Client: Which surface of the target does the binder cover?

Consultant: A patch of helices, loops and strands on a helix-turn-helix transcriptional regulator from Micrococcales. All structures and outcomes here are model predictions, untested by experiment.

Client: The target sequence is: MTTSISISRPTLNSIAERLAAIERDISSTRVPVLDSLLTPPALAGQLDVTERTLSEWRITGRGPAFIRLGKTVRYRSAAVEAWLLSQEHRSTSEEVRY
The starting antibody Fv is: VH: QVQLQQSGSELVRPGASVKLSCKASGYSDTDLGIHWVKQRPGQGLEWIGTIDLIDGNTYYDEKFKNKATLTVDTSSSTAFMQLSSLTSEDSAVYFCTRRVEDYGTNLPYDYWGQGTLVTVSA VL: QAVVTQESALTTSPGETVTLTCRSSTGAVTTNNYVNWVQEKPDHFFTGLIGDTSNRVPGVPARFSGSLIGHKAALTITGAQTEDESVYFCALWVNFKQVFGGGTKLTVL

Consultant: Numbering is sequential along each chain. H: and L: mark the binder's heavy and light chains; unprefixed residues are the target's. The start, our first incumbent, has no reliable pose.

Client: What happens to affinity with D to E at position H:29 and Y to K at H:59?

Consultant: Predicted affinity falls. These CDR-H1 and CDR-H2 replacements leave the pose unresolved, so contacts can't explain why.

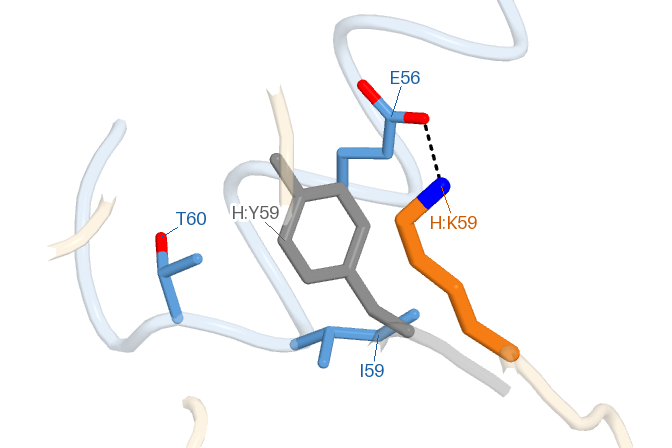
Y to K at H:59 near E56, I59 and T60, with old side chains gray, new ones orange and target residues blue. These views use one predicted model apiece and draw its polar contacts as dashes; a bond that most other predictions lack is treated as absent in the text.

Client: Can I order E to V at position H:101 without losing binding?

Consultant: Yes, predicted binding improves. A pose emerges, with this CDR-H3 valine against F66, whose aromatic ring probably prefers a hydrophobic neighbor to a charge. This becomes the incumbent.

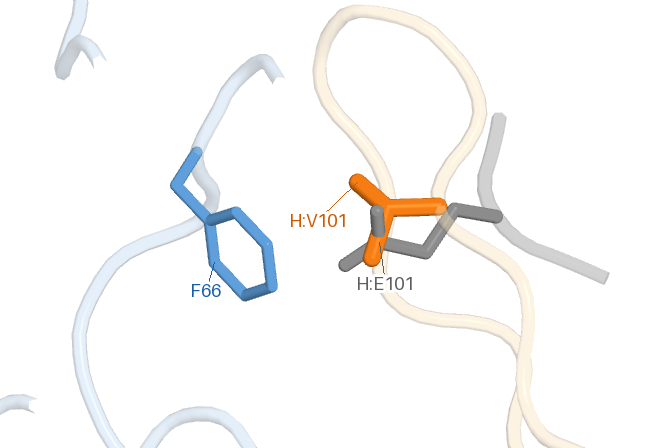
E to V at H:101, beside F66.

Client: Would D to G at H:52, N to I at H:57 and Y to H at L:34 beat the incumbent?

Consultant: Most likely, yes, so all three carry forward. In a shifted pose, H:G52 gives up a salt bridge to R68, while H:I57 trades a hydrogen bond to S55 for packing against R52 and S55. L:H34 hydrogen-bonds to Y98 and the G61 backbone, replacing bonds to W83 and the G63 backbone. Their separate contributions are unknown.

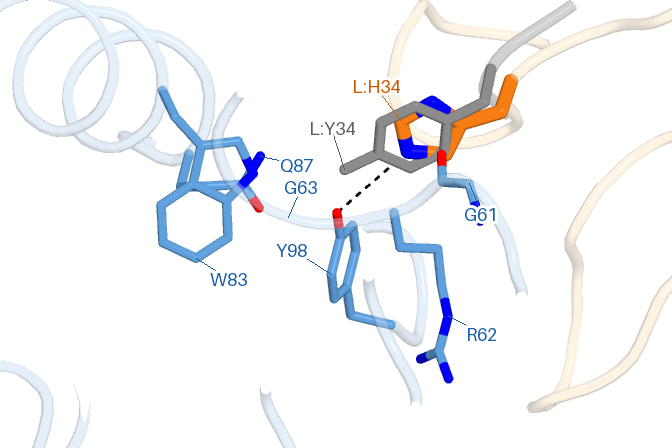
Y to H at L:34, with G61, R62, G63, W83 and Y98.

Client: Is the mutant with N to G at position L:32 a stronger binder?

Consultant: No, it's predicted to be weaker. The CDR-L1 asparagine hydrogen-bonds to Q87 and rests against Y98; glycine does neither.

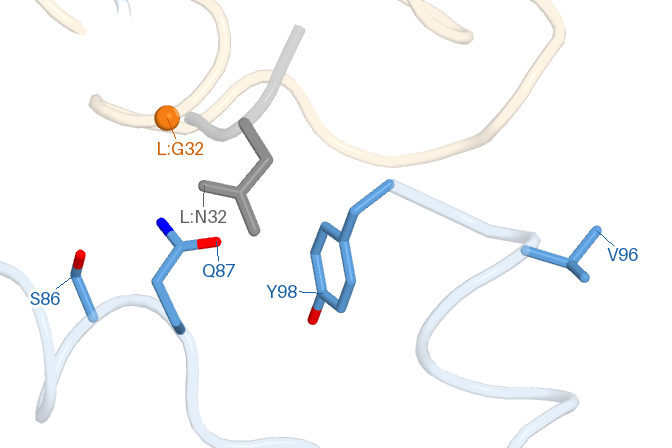
N to G at L:32, near Q87 and Y98.

Client: Before I order D to F at H:29, G to A at H:33 and G to D at H:52, do they hurt binding?

Consultant: Yes, predicted binding suffers badly, and no dependable pose remains. The original residues only graze R68 or I59. Larger side chains might crowd the interface, but no single culprit is identifiable.

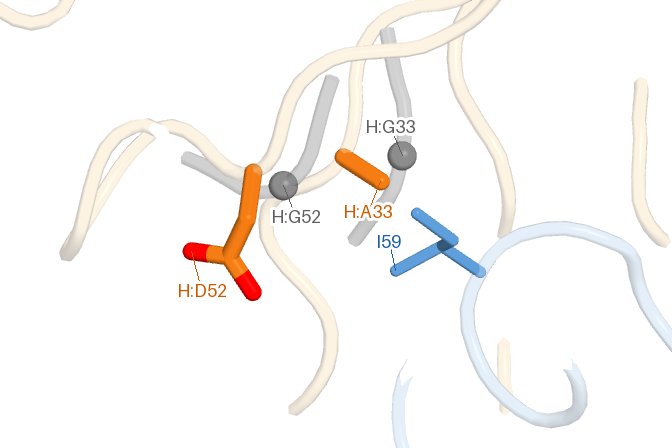
G to D at H:52 and G to A at H:33, overlaid on the incumbent's pose near I59.

Client: What do D to G at H:31 and D to N at H:55 do to affinity?

Consultant: Computed affinity falls sharply, and the pose becomes uncertain. H:D31 lies against F66, and H:D55 brushes S55. Removing two negative charges may suit this arginine-rich surface poorly.

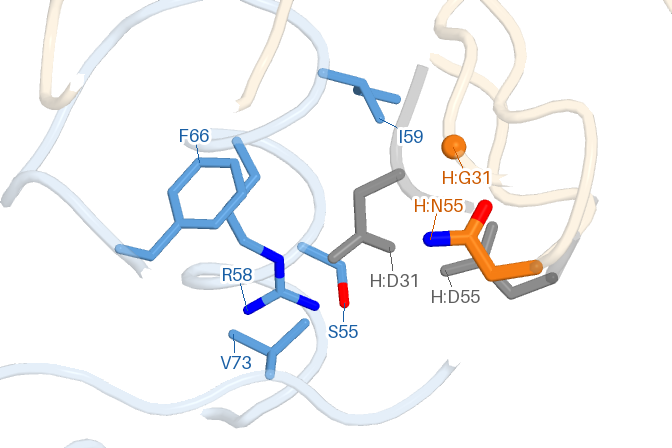
D to G at H:31 and D to N at H:55, overlaid near S55, R58 and F66.

Client: Can I safely order I to L at H:54, N to M at L:32 and F to N at L:96?

Consultant: Yes, modelled binding improves, making this the incumbent. H:L54 reaches K71, which isoleucine misses, and the H:D29 backbone gains a hydrogen bond to R68. These gains may outweigh the losses: L:M32 lacks the Q87 bond, and L:N96 gives up phenylalanine's packing against R97 and Y98.

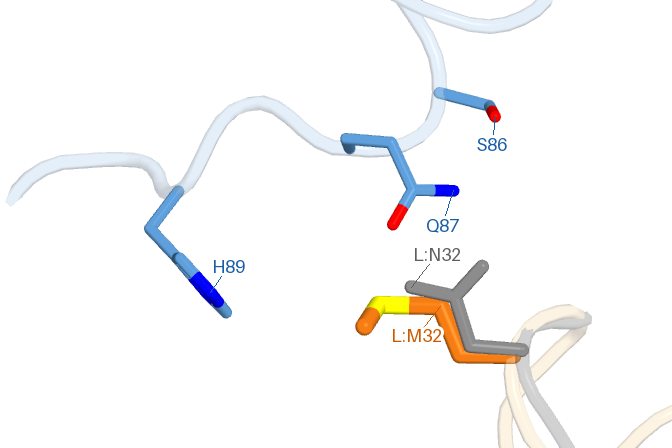
N to M at L:32, overlaid on the new pose near S86 and Q87.

Client: If built, would L to P at position H:54 outdo the incumbent?

Consultant: Probably not; it's predicted to fall far short, without a credible pose. Leucine lies against K71, whereas proline has less reach and may distort CDR-H2.

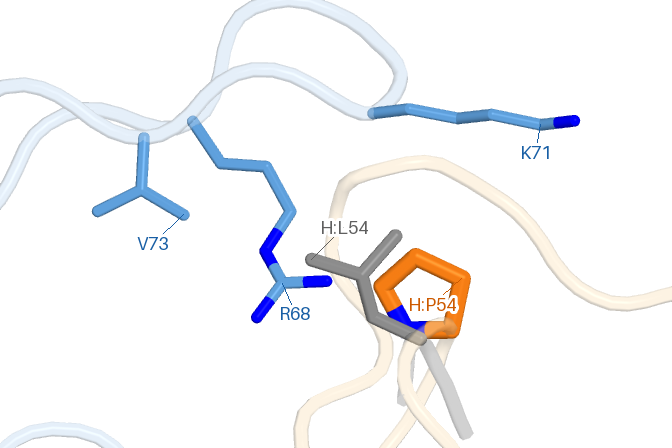
L to P at H:54, near R68, K71 and V73.

Client: Is a mutant with G to E at H:33, I to N at H:57 and N to G at H:106 stronger?

Consultant: No, it's predicted to be much weaker, with no settled pose. The replacements remove the isoleucine against R52 and S55 and an asparagine skimming G61 through G63. Glutamate may also fit poorly where glycine sat, but these effects can't be separated.

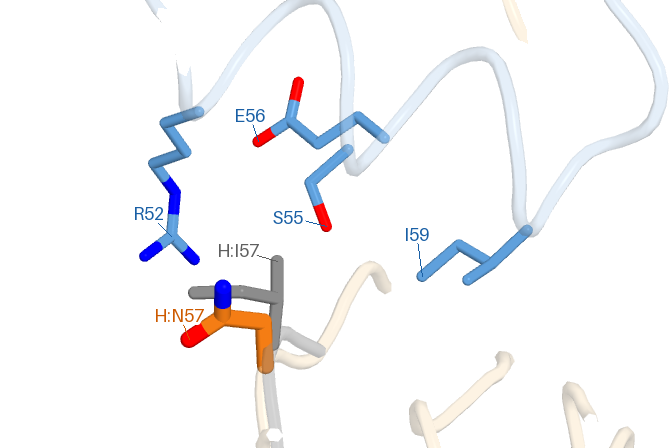
I to N at H:57, overlaid near R52, S55, E56 and I59.

Client: Does T to R at position L:30 hurt binding?

Consultant: Yes, predicted binding suffers. Threonine just brushes Y98, and arginine finds no lasting partner. That small change hardly explains the drop.

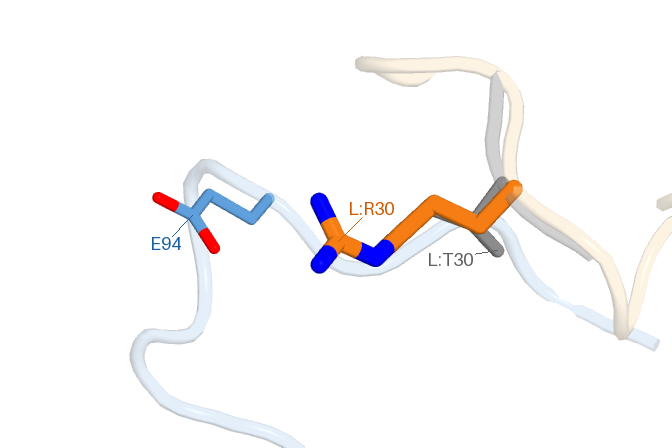
T to R at L:30, overlaid on the new pose with E94.

Client: How does affinity respond to D to E at H:29, T to I at H:50 and V to S at L:29?

Consultant: Predicted affinity falls. H:E29 loses aspartate's salt bridge and backbone hydrogen bond to R68. H:50 touches I59 either way, and L:29 makes no stable contact. The pose shifts, gaining a salt bridge from H:D31 to R68 but losing the H:L32 contact with F66, H:H35 with I59 and H:L54 with K71, apparently a poor trade.

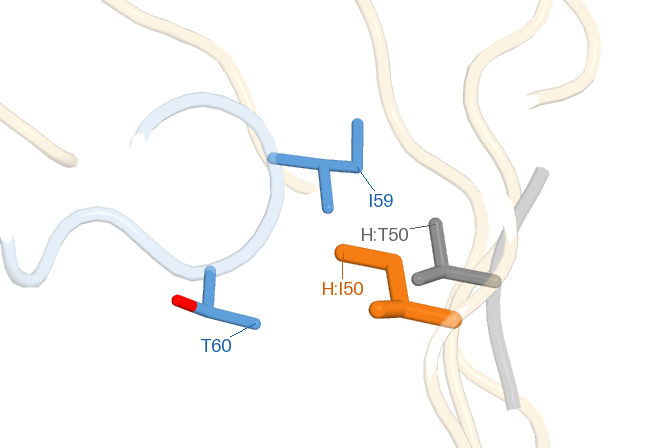
T to I at H:50, beside I59 and T60.

Client: Can I order G to A at H:33 and M to N at L:32 without worry?

Consultant: Yes, binding is expected to improve, and both join the incumbent. Alanine's methyl group reaches I59, while the restored asparagine hydrogen-bonds to Q87 and the S86 backbone, which methionine only grazes. Either or both could be responsible.

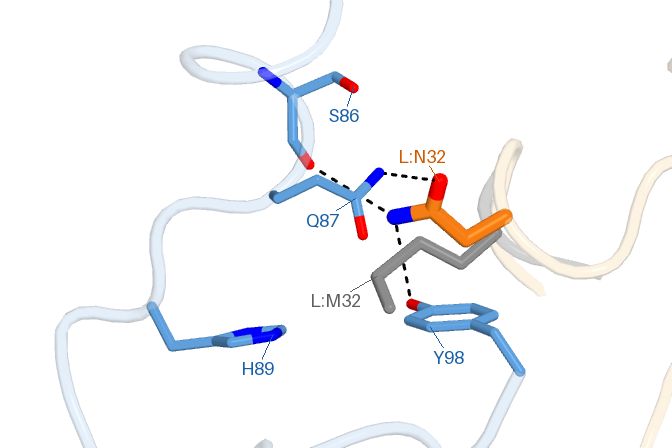
M to N at L:32, near S86, Q87 and Y98.

Client: Would T to I at H:50, N to I at H:106 and T to S at L:30 beat the incumbent?

Consultant: Probably not; the mutant is predicted to fall far short, with no trustworthy pose. H:T50 sits against I59 and H:N106 against G61, while L:T30 has no steady partner. The isoleucines may fit poorly, though neither is tried alone.

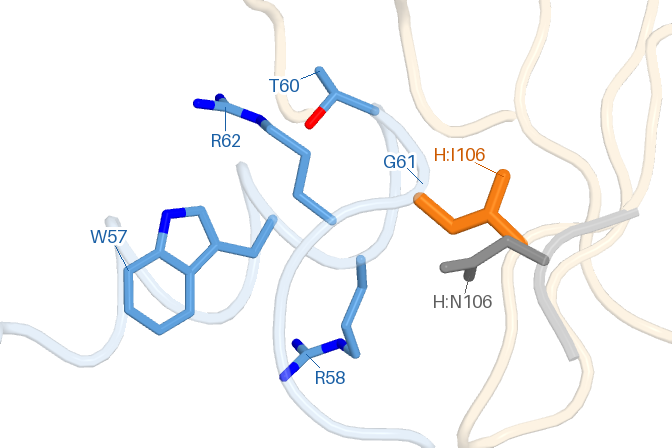
N to I at H:106, overlaid near T60, G61 and R62.

Client: Is the mutant with R to W at position H:99 stronger?

Consultant: Yes, it's predicted to be stronger, and it becomes the incumbent. Arginine meets only G61; tryptophan covers I59, T60 and G61, although H:N106 loses its G61 contact. The broad ring probably suits this uncharged end of the helix.

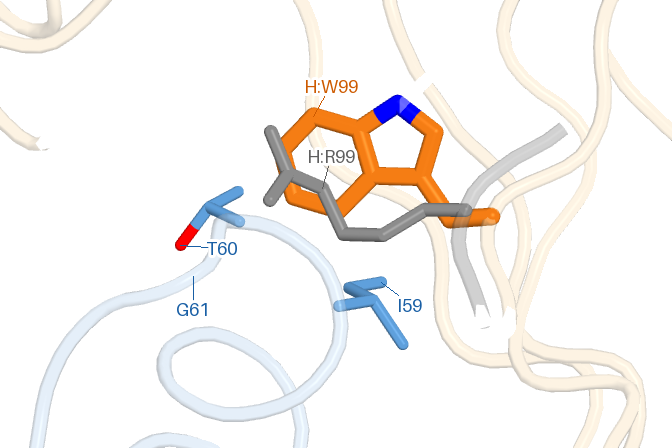
R to W at H:99, against I59, T60 and G61.

Client: Does N to G at position L:32 hurt binding in this incumbent?

Consultant: No, it's essentially neutral in the prediction, so asparagine stays. The Q87 bond and Y98 packing vanish again. Contacts don't explain the different outcome; perhaps the heavy chain now compensates.

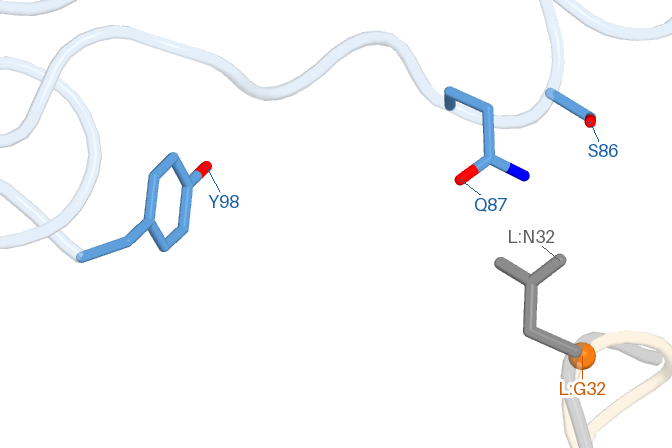
N to G at L:32, with S86, Q87 and Y98.

Client: Which design is best overall?

Consultant: The incumbent carrying H:W99, predicted to bind far better than the start, with a confidently modelled interface: VH: QVQLQQSGSELVRPGASVKLSCKASGYSDTDLAIHWVKQRPGQGLEWIGTIGLLDGITYYDEKFKNKATLTVDTSSSTAFMQLSSLTSEDSAVYFCTRWVVDYGTNLPYDYWGQGTLVTVSA VL: QAVVTQESALTTSPGETVTLTCRSSTGAVTTNNHVNWVQEKPDHFFTGLIGDTSNRVPGVPARFSGSLIGHKAALTITGAQTEDESVYFCALWVNNKQVFGGGTKLTVL

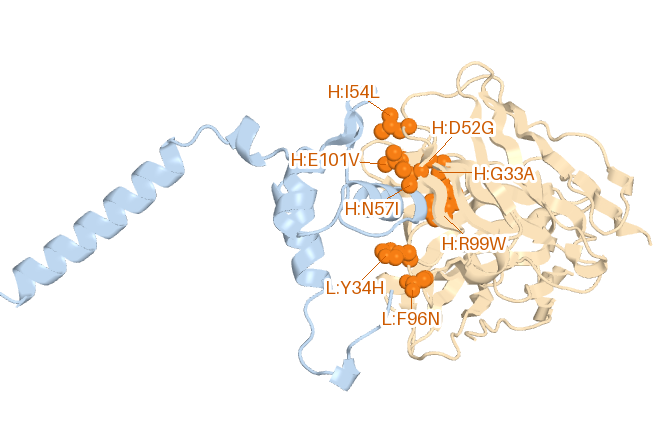
The final complex, target pale blue and binder pale orange, with side chains differing from the start as orange spheres.

Client: What does this target want from a binder?

Consultant: The predictions favor hydrophobic cover from I59 to G61 and over F66, most clearly tryptophan at H:99 and valine at H:101. Small H:A33 and H:T50 also meet I59, while H:I57 lies against R52 and S55 and H:L54 against K71, though their benefits aren't isolated.

Polar partners surround that core: H:H35 and L:H34 bond to the target's backbone, H:D55 pairs with R58, and the H:D29 backbone bonds to R68. L:N32 bonds to Q87, but its value depends on context.

The predictions argue against proline at H:54, arginine at L:30, the original charges at H:99 and H:101, and removing the H:31 and H:55 aspartates together.